The target, a chemoreceptor zinc-binding domain-containing protein from Thioalkalivibrio (possibly a single domain of it): MTKADVIKRIHRARLSHKMWVSYAHGLIEGIPLDQDKVPVAPTDCKFGQWYYGEGRGLSDLASYCRIEPPHDELHATYRRIFNILFEEQTEKPTPLARLFGSTGFDDTRRLDRARELLPHLKQCSATILTHLDRLAEDIRAMDEEEVRRRLGGYPDDASADAVCEHCES

The starting design, a 66-residue minibinder: QSEEILKIMKELIAEFYEEMRELLKEMENKDEDDGEDDDEEYEDYKEFASIFNQFLRAYRKLKEQQ

Modelled complex:
């Protein structure tokens, strides 16, 4: 990968995570959006595939390591929102509940529970964006040959035996 | 209630529009042609456009019911 390739990938990651937060916000507010558009696991997103693959060549950078905790938390929070909105909806209402519209009451409580998670999701996204910007700065400061050397080989786990020392909290 | 939802939808539509503009600027940058990522950029644009169109359709439907 070239420096330009890495910077483009970082910028796309930035845009897609902002889109995910806005999409989740729309779902929580009851906007009729398709529910199957966003992956719920860190390894399923395009950025996650790069991050745990070729991107591991950058794993000695603090800016790289600092992405993982908020990225994992964002996907976990997104999964919780999805579970509240769609999986907890599968129970059949009683005939009496259908007559009095109590399913609408249950939907309101469910949406409120999901809405309580939205500030945390937004915070995780903001943290990821900050660390992505710092990673892009680190890449711009590297020589083209160094970037190609780091990202032209197989990913390895050279830093996998350590929690990144720069990601203490 | 419907007025609050319309306000939120307008804000989200504006947010998506800005994100799509940023992506389009990247796709128009031809200074460094790697060729291999062009299909990925196009697929990302299509995904973002699909979501944007869903918000637009929902907004128009709700506004028409007022």

The site was mostly helical. It ran from a basic patch on the target (Lys8, Arg12, Arg14, Lys18, Lys46), across Leu15, Met19, Ser22 and Tyr23, to a loop spanning Ile31 to Asp34. The binder laid two helices against it, and all substitutions were made in the binder. Nothing was measured in a lab: both the structures and the outcomes were computed.

## Step 1: positions 44 and 48

The substitutions were p.Asp44Glu and p.Phe48Leu. Asp44 had formed salt bridges with target Arg12 and Lys46, while Phe48 covered target Leu15, Ser16 and Met19. The variant was predicted to match the starting design, which remained the working design. Glu44 kept the Arg12 bridge and Leu48 covered the same residues, probably leaving the interface much as it was.

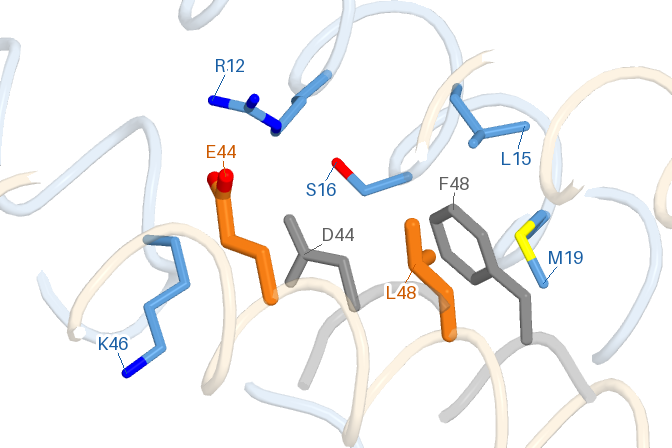
Substitutions p.Asp44Glu and p.Phe48Leu near target Arg12, Leu15 and Met19, with old side chains gray, new ones orange and target residues blue. These views use one predicted model apiece and draw its polar contacts as dashes; the text follows the consensus of the predictions, so the two can differ.

## Step 2: positions 26 and 50

Here p.Glu26Asp shortened a hydrogen-bond partner of target His11, and p.Ser50Val replaced a residue grazing target Lys37. The computed verdict for binding was no real change, so neither was kept. Val50 made no lasting contact, but Asp26 retained the hydrogen bond, which may have sufficed.

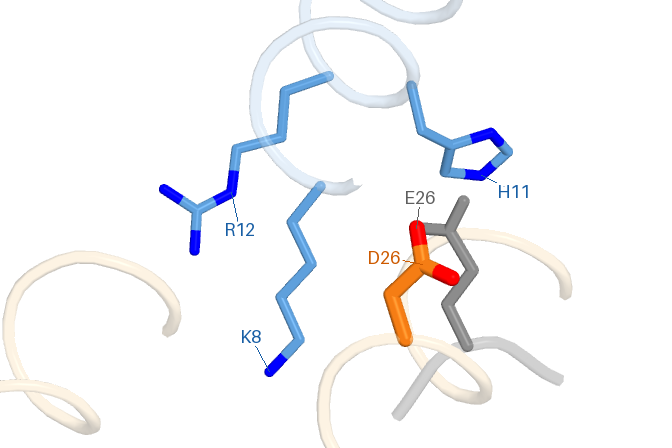
Substitution p.Glu26Asp beside target Lys8, His11 and Arg12.

## Step 3: positions 44 and 55

This step paired p.Asp44Trp, at the bridges to target Arg12 and Lys46, with p.Phe55Gly, at a ring touching target Tyr23, Ile31 and Leu33. The modelled complex seemed more loosely bound, and both were dropped. The binder could not be placed reliably, so new contacts were unknown. Losing a charge, losing a ring or putting flexible glycine in a helix could each have hurt.

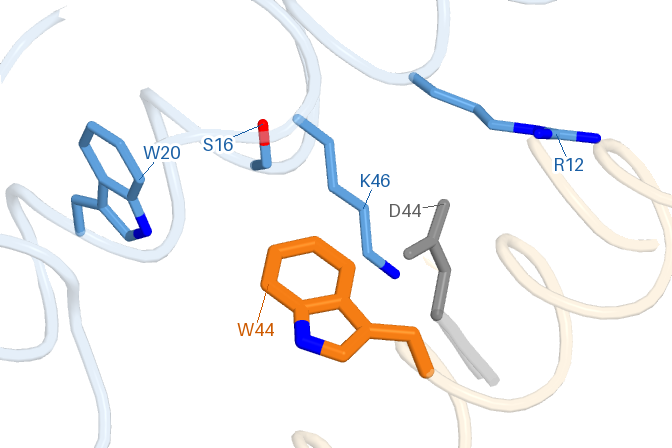
Substitution p.Asp44Trp, laid onto the earlier pose, near target Arg12, Trp20 and Lys46.

## Step 4: position 12

Substitution p.Leu12Phe enlarged a residue resting on target Ser22. Predicted binding equalled that of the working design, which stayed. Phe12 also rested on Ser22, so its extra bulk apparently added little here.

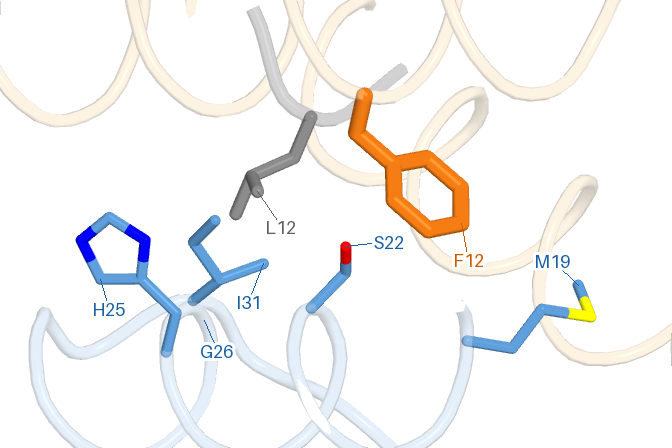
Substitution p.Leu12Phe near target Met19, Ser22 and His25.

## Step 5: position 16

With p.Phe16Tyr, a ring touching target Met19 and Ser22 acquired a hydroxyl. Binding was predicted to be about the same, and Phe16 stayed. Tyr16 hydrogen-bonded to the Met19 backbone but left Ser22, plausibly an even trade.

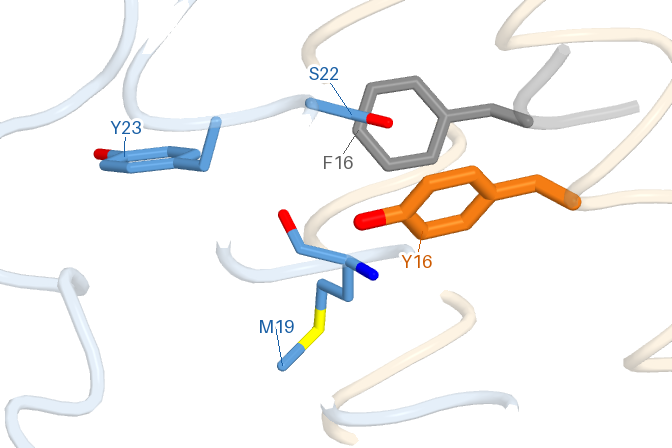
Substitution p.Phe16Tyr against target Met19, Ser22 and Tyr23.

## Step 6: positions 5 and 41

Next came p.Ile5Arg and p.Glu41Lys. Ile5 had brushed target Glu29, and Glu41 had bridged to target Arg12. The modelled complex seemed just as tightly bound, and neither was adopted. Arg5 hydrogen-bonded to the Glu29 backbone, while Lys41 approached like-charged target Lys8. A new bridge from binder Glu36 to Arg12 may have compensated.

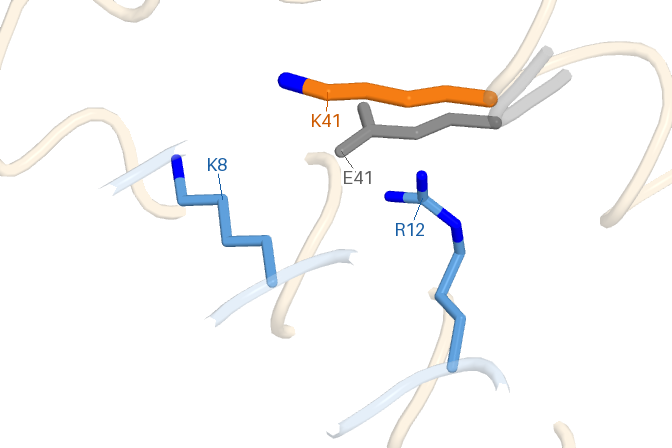
Substitution p.Glu41Lys near target Lys8 and Arg12.

## Step 7: position 40

Substitution p.Glu40Trp replaced an acid paired with target Arg9 and Arg12. The working design was matched in predicted binding and remained in place. Trp40 lay against Arg12, perhaps making up for the salt bridges with surface contact.

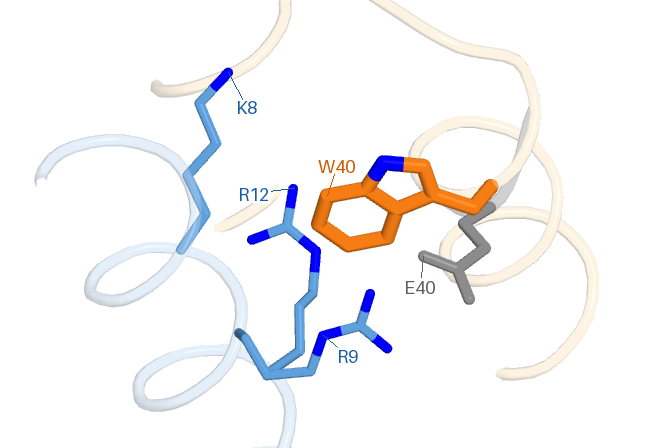
Substitution p.Glu40Trp beside target Lys8, Arg9 and Arg12.

## Step 8: positions 9 and 26

The pair p.Met9Arg and p.Glu26Arg altered a contact with target Ile31 and the hydrogen bond to target His11, respectively. The computed verdict was essentially no change, so neither was retained. Each arginine leaned on its predecessor's partner, possibly through its long aliphatic stem.

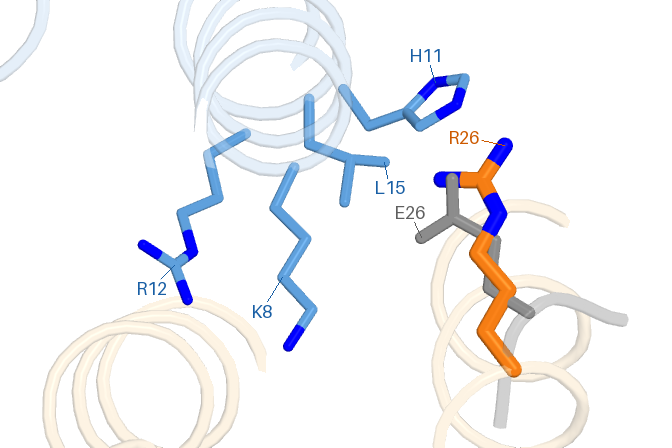
Substitution p.Glu26Arg near target Lys8, His11 and Arg12.

## Step 9: position 51

Substitution p.Ile51Phe changed a residue lying on target Met19 and Tyr23. The modelled complex seemed more tightly bound, and this became the working design. Phe51 kept both partners and reached target Ser22, although binder Phe55 left Tyr23. The broad ring probably covered this surface better than branched isoleucine.

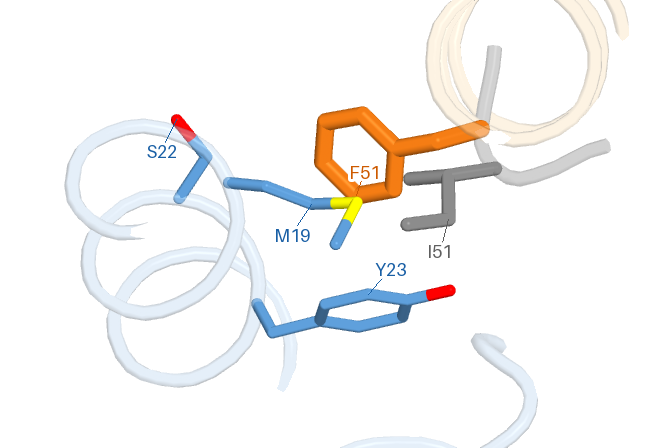
Substitution p.Ile51Phe against target Met19, Ser22 and Tyr23.

## Step 10: positions 40 and 51

Here p.Glu40Trp, at the bridges to target Arg9 and Arg12, accompanied p.Phe51Trp, over target Met19, Ser22 and Tyr23. The working design remained the better predicted binder. The binder shifted, with Trp40 against target Arg12 and Lys46, and Trp51 trading Ser22 for target Trp20. Since Trp40 had been tolerated earlier, an oversized ring at 51 was the likelier cause, though it was not tested alone.

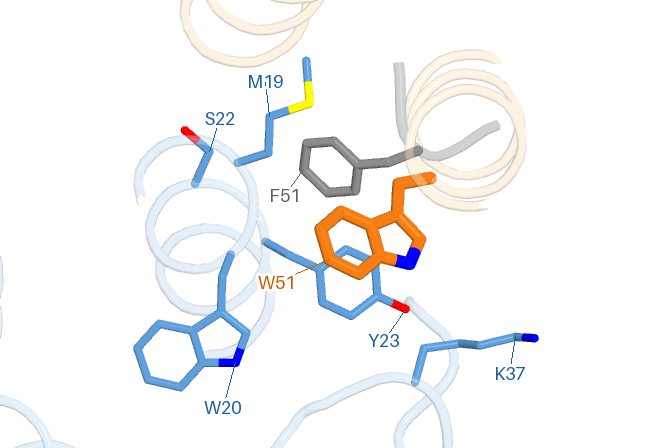
Substitution p.Phe51Trp near target Met19, Trp20 and Tyr23.

## Step 11: positions 5 and 8

Substitutions p.Ile5Gln and p.Ile8Leu replaced residues that by now touched target Ile31 and His25, respectively. The computed verdict was a large improvement, and both were carried forward. Gln5 hydrogen-bonded to His25 and contacted target Glu29, while Leu8 stayed on His25. An amide may have suited this polar edge, but its share could not be separated from leucine's.

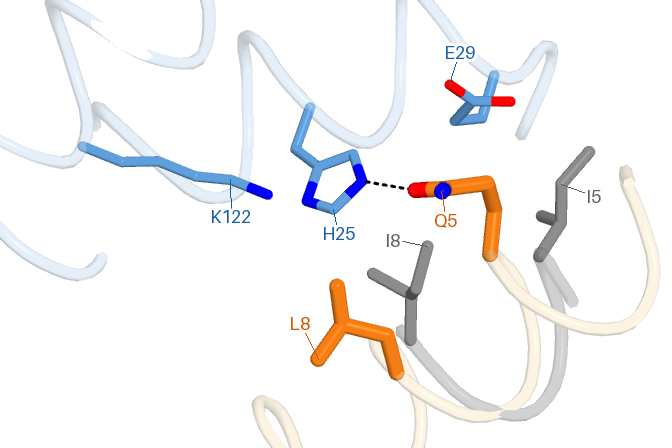
Substitutions p.Ile5Gln and p.Ile8Leu near target His25 and Glu29, with the old binder laid onto the new pose.

## Step 12: positions 19 and 48

This step combined p.Glu19Arg and p.Phe48Ile. Glu19 had bridged to target Arg14 and Lys18, and Phe48 had covered target Arg12, Leu15 and Ser16. The modelled complex seemed far more loosely bound, and both were discarded. In a shifted pose, Arg19 touched Leu15 and Lys18 without salt bridges, and Ile48 met only target Met19. Charge reversal and reduced hydrophobic cover were both plausible causes.

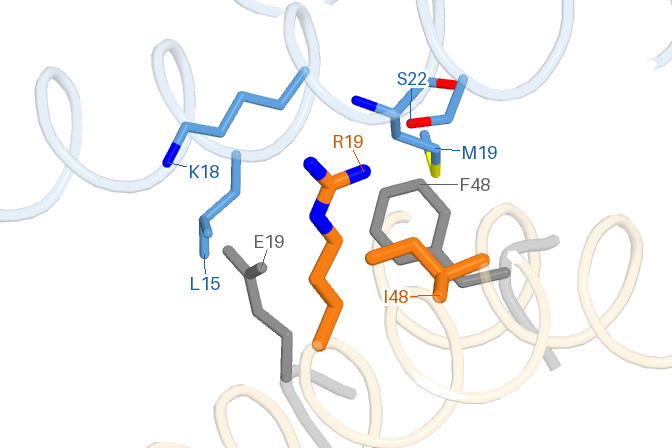
Substitutions p.Glu19Arg and p.Phe48Ile near target Leu15, Lys18 and Met19, with the old binder laid onto the new pose.

## Step 13: positions 19 and 48 again

Starting from those same contacts, p.Glu19Asp and p.Phe48Val shortened both side chains. The working design was by far the better predicted binder, and it stayed. The binder moved again: Asp19 bridged to target Lys18 but not Arg14, and Val48 touched only target Met19. Keeping the charge did not rescue this pair, suggesting that reach at 19, shape at 48 or both mattered.

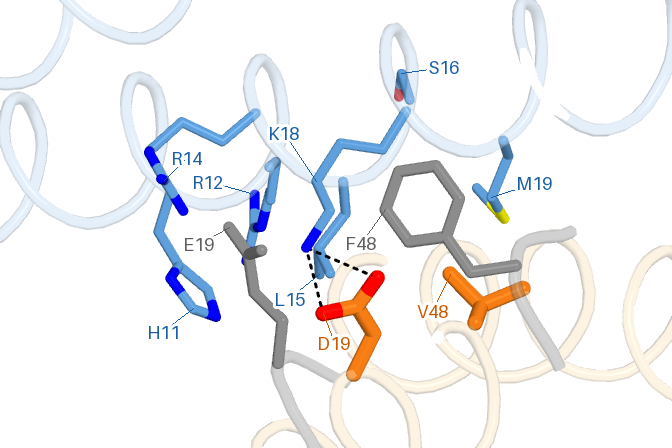
Substitutions p.Glu19Asp and p.Phe48Val among target Arg14, Leu15, Lys18 and Met19.

## Step 14: positions 9 and 41

The substitutions were p.Met9Leu and p.Glu41Asp. Met9 had spanned target His25, Gly26 and Ile31, while Glu41 bridged to target Lys8 and touched Arg12. The computed verdict was impairment, so neither was kept. Asp41 bridged to both basic residues, but the binder shifted, Leu9 retained only Ile31, and binder Glu40 lost its Arg12 bridge. Either shorter side chain might have disturbed the fit.

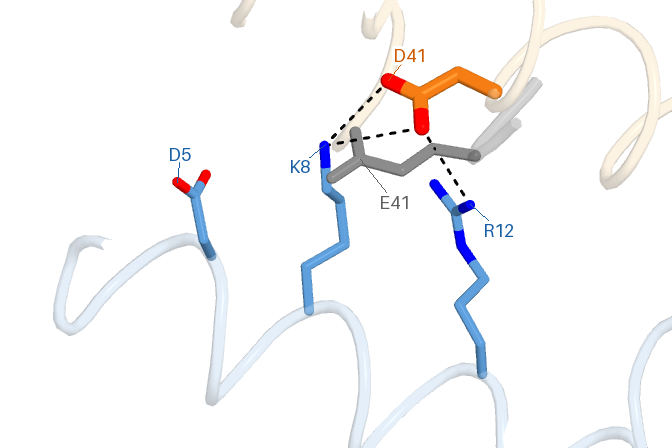
Substitution p.Glu41Asp near target Asp5, Lys8 and Arg12.

## Step 15: positions 12 and 44

Now p.Leu12Phe and p.Asp44Glu were tried together. Leu12 no longer had a steady partner, and Asp44 bridged to target Arg12 and Lys46. The modelled complex seemed more tightly bound, and both joined the working design. Phe12 reached target Ser22, while Glu44 lay along Arg12 and kept that bridge. Neither had helped in earlier variants, so extra reach at one or both positions may have become useful only after the intervening changes.

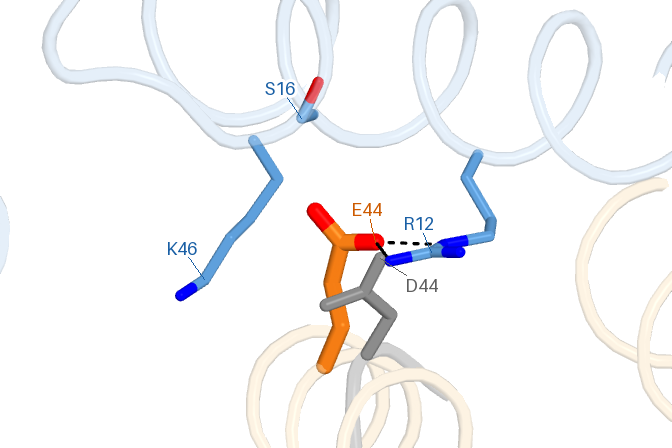
Substitution p.Asp44Glu beside target Arg12, Ser16 and Lys46.

## Step 16: position 21

Substitution p.Arg21Lys changed a residue with no lasting target contact. The variant was predicted to match the working design and was not adopted. Lys21 likewise found no partner, which probably explained the tie.

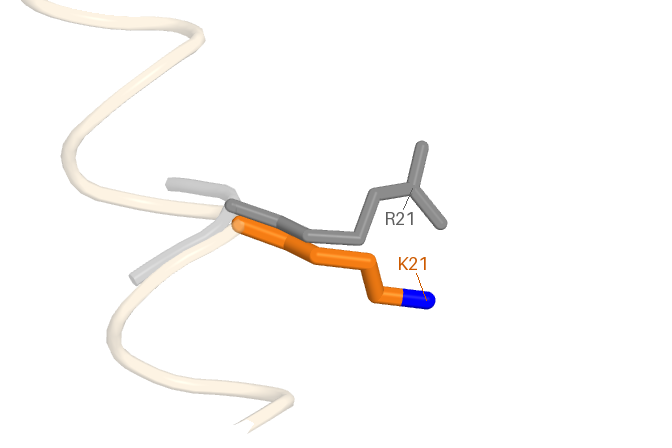
Substitution p.Arg21Lys, with no target residue close enough to draw.

## Step 17: positions 26 and 40

Here p.Glu26Phe came with p.Glu40Gln. Glu26 had touched target Lys8 and hydrogen-bonded to His11, and Glu40 had bridged to target Arg12 and Lys46. The computed verdict was a large impairment, and both were dropped. Phe26 sat against target Ile7 and Lys8, while Gln40 merely grazed Arg12. Each acid had been replaceable earlier, so the cost may have come from losing both, or from greater reliance on them in this design.

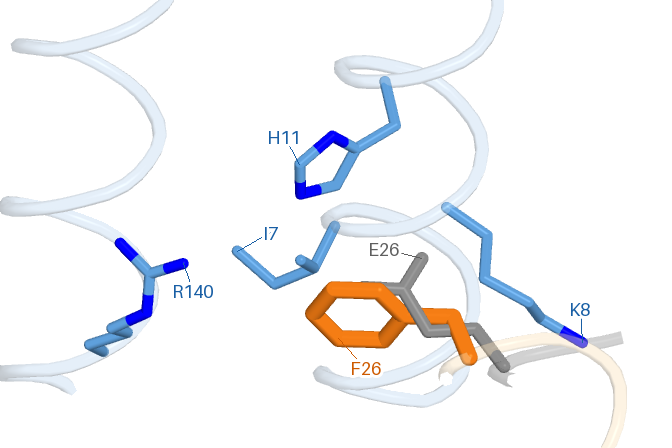
Substitution p.Glu26Phe near target Ile7, Lys8 and His11.

## What the predictions favored

The best design came from step 15: QSEEQLKLMKEFIAEFYEEMRELLKEMENKDEDDGEDDDEEYEEYKEFASFFNQFLRAYRKLKEQQ

It carried p.Ile5Gln, p.Ile8Leu, p.Leu12Phe, p.Asp44Glu and p.Ile51Phe, and was predicted to bind far better than the start, with a confidently modelled interface.

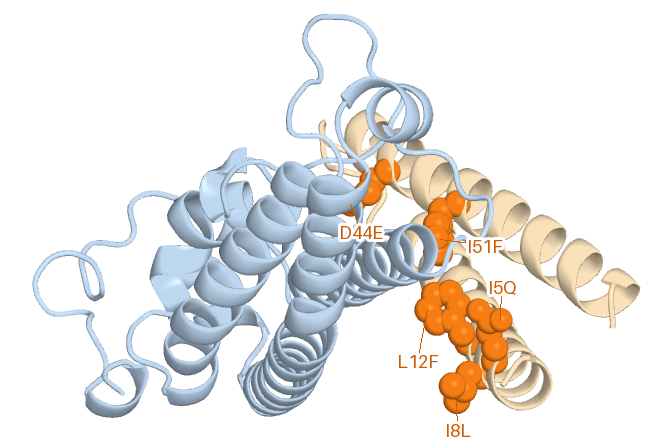
The final complex, with the target pale blue, the binder pale orange and side chains that differ from the start as orange spheres.

The predictions favored an aromatic center, with binder Phe12, Phe16, Phe48 and Phe51 covering the target helix around Leu15, Met19 and Ser22. Beside it they favored long acidic side chains, with binder Glu19, Glu26, Glu40, Glu41 and Glu44 facing the basic patch. Near the target loop, binder Met9 and Gln54 supplied contacts. Binder Gln5 and Leu8 were favored as a pair, although neither kept a steady contact in the final model.

The combinations to avoid were a shortened or reversed charge at 19 with a beta-branched residue at 48, loss of the acids at both 26 and 40, Leu9 with Asp41, Trp44 with Gly55, and tryptophan at both 40 and 51.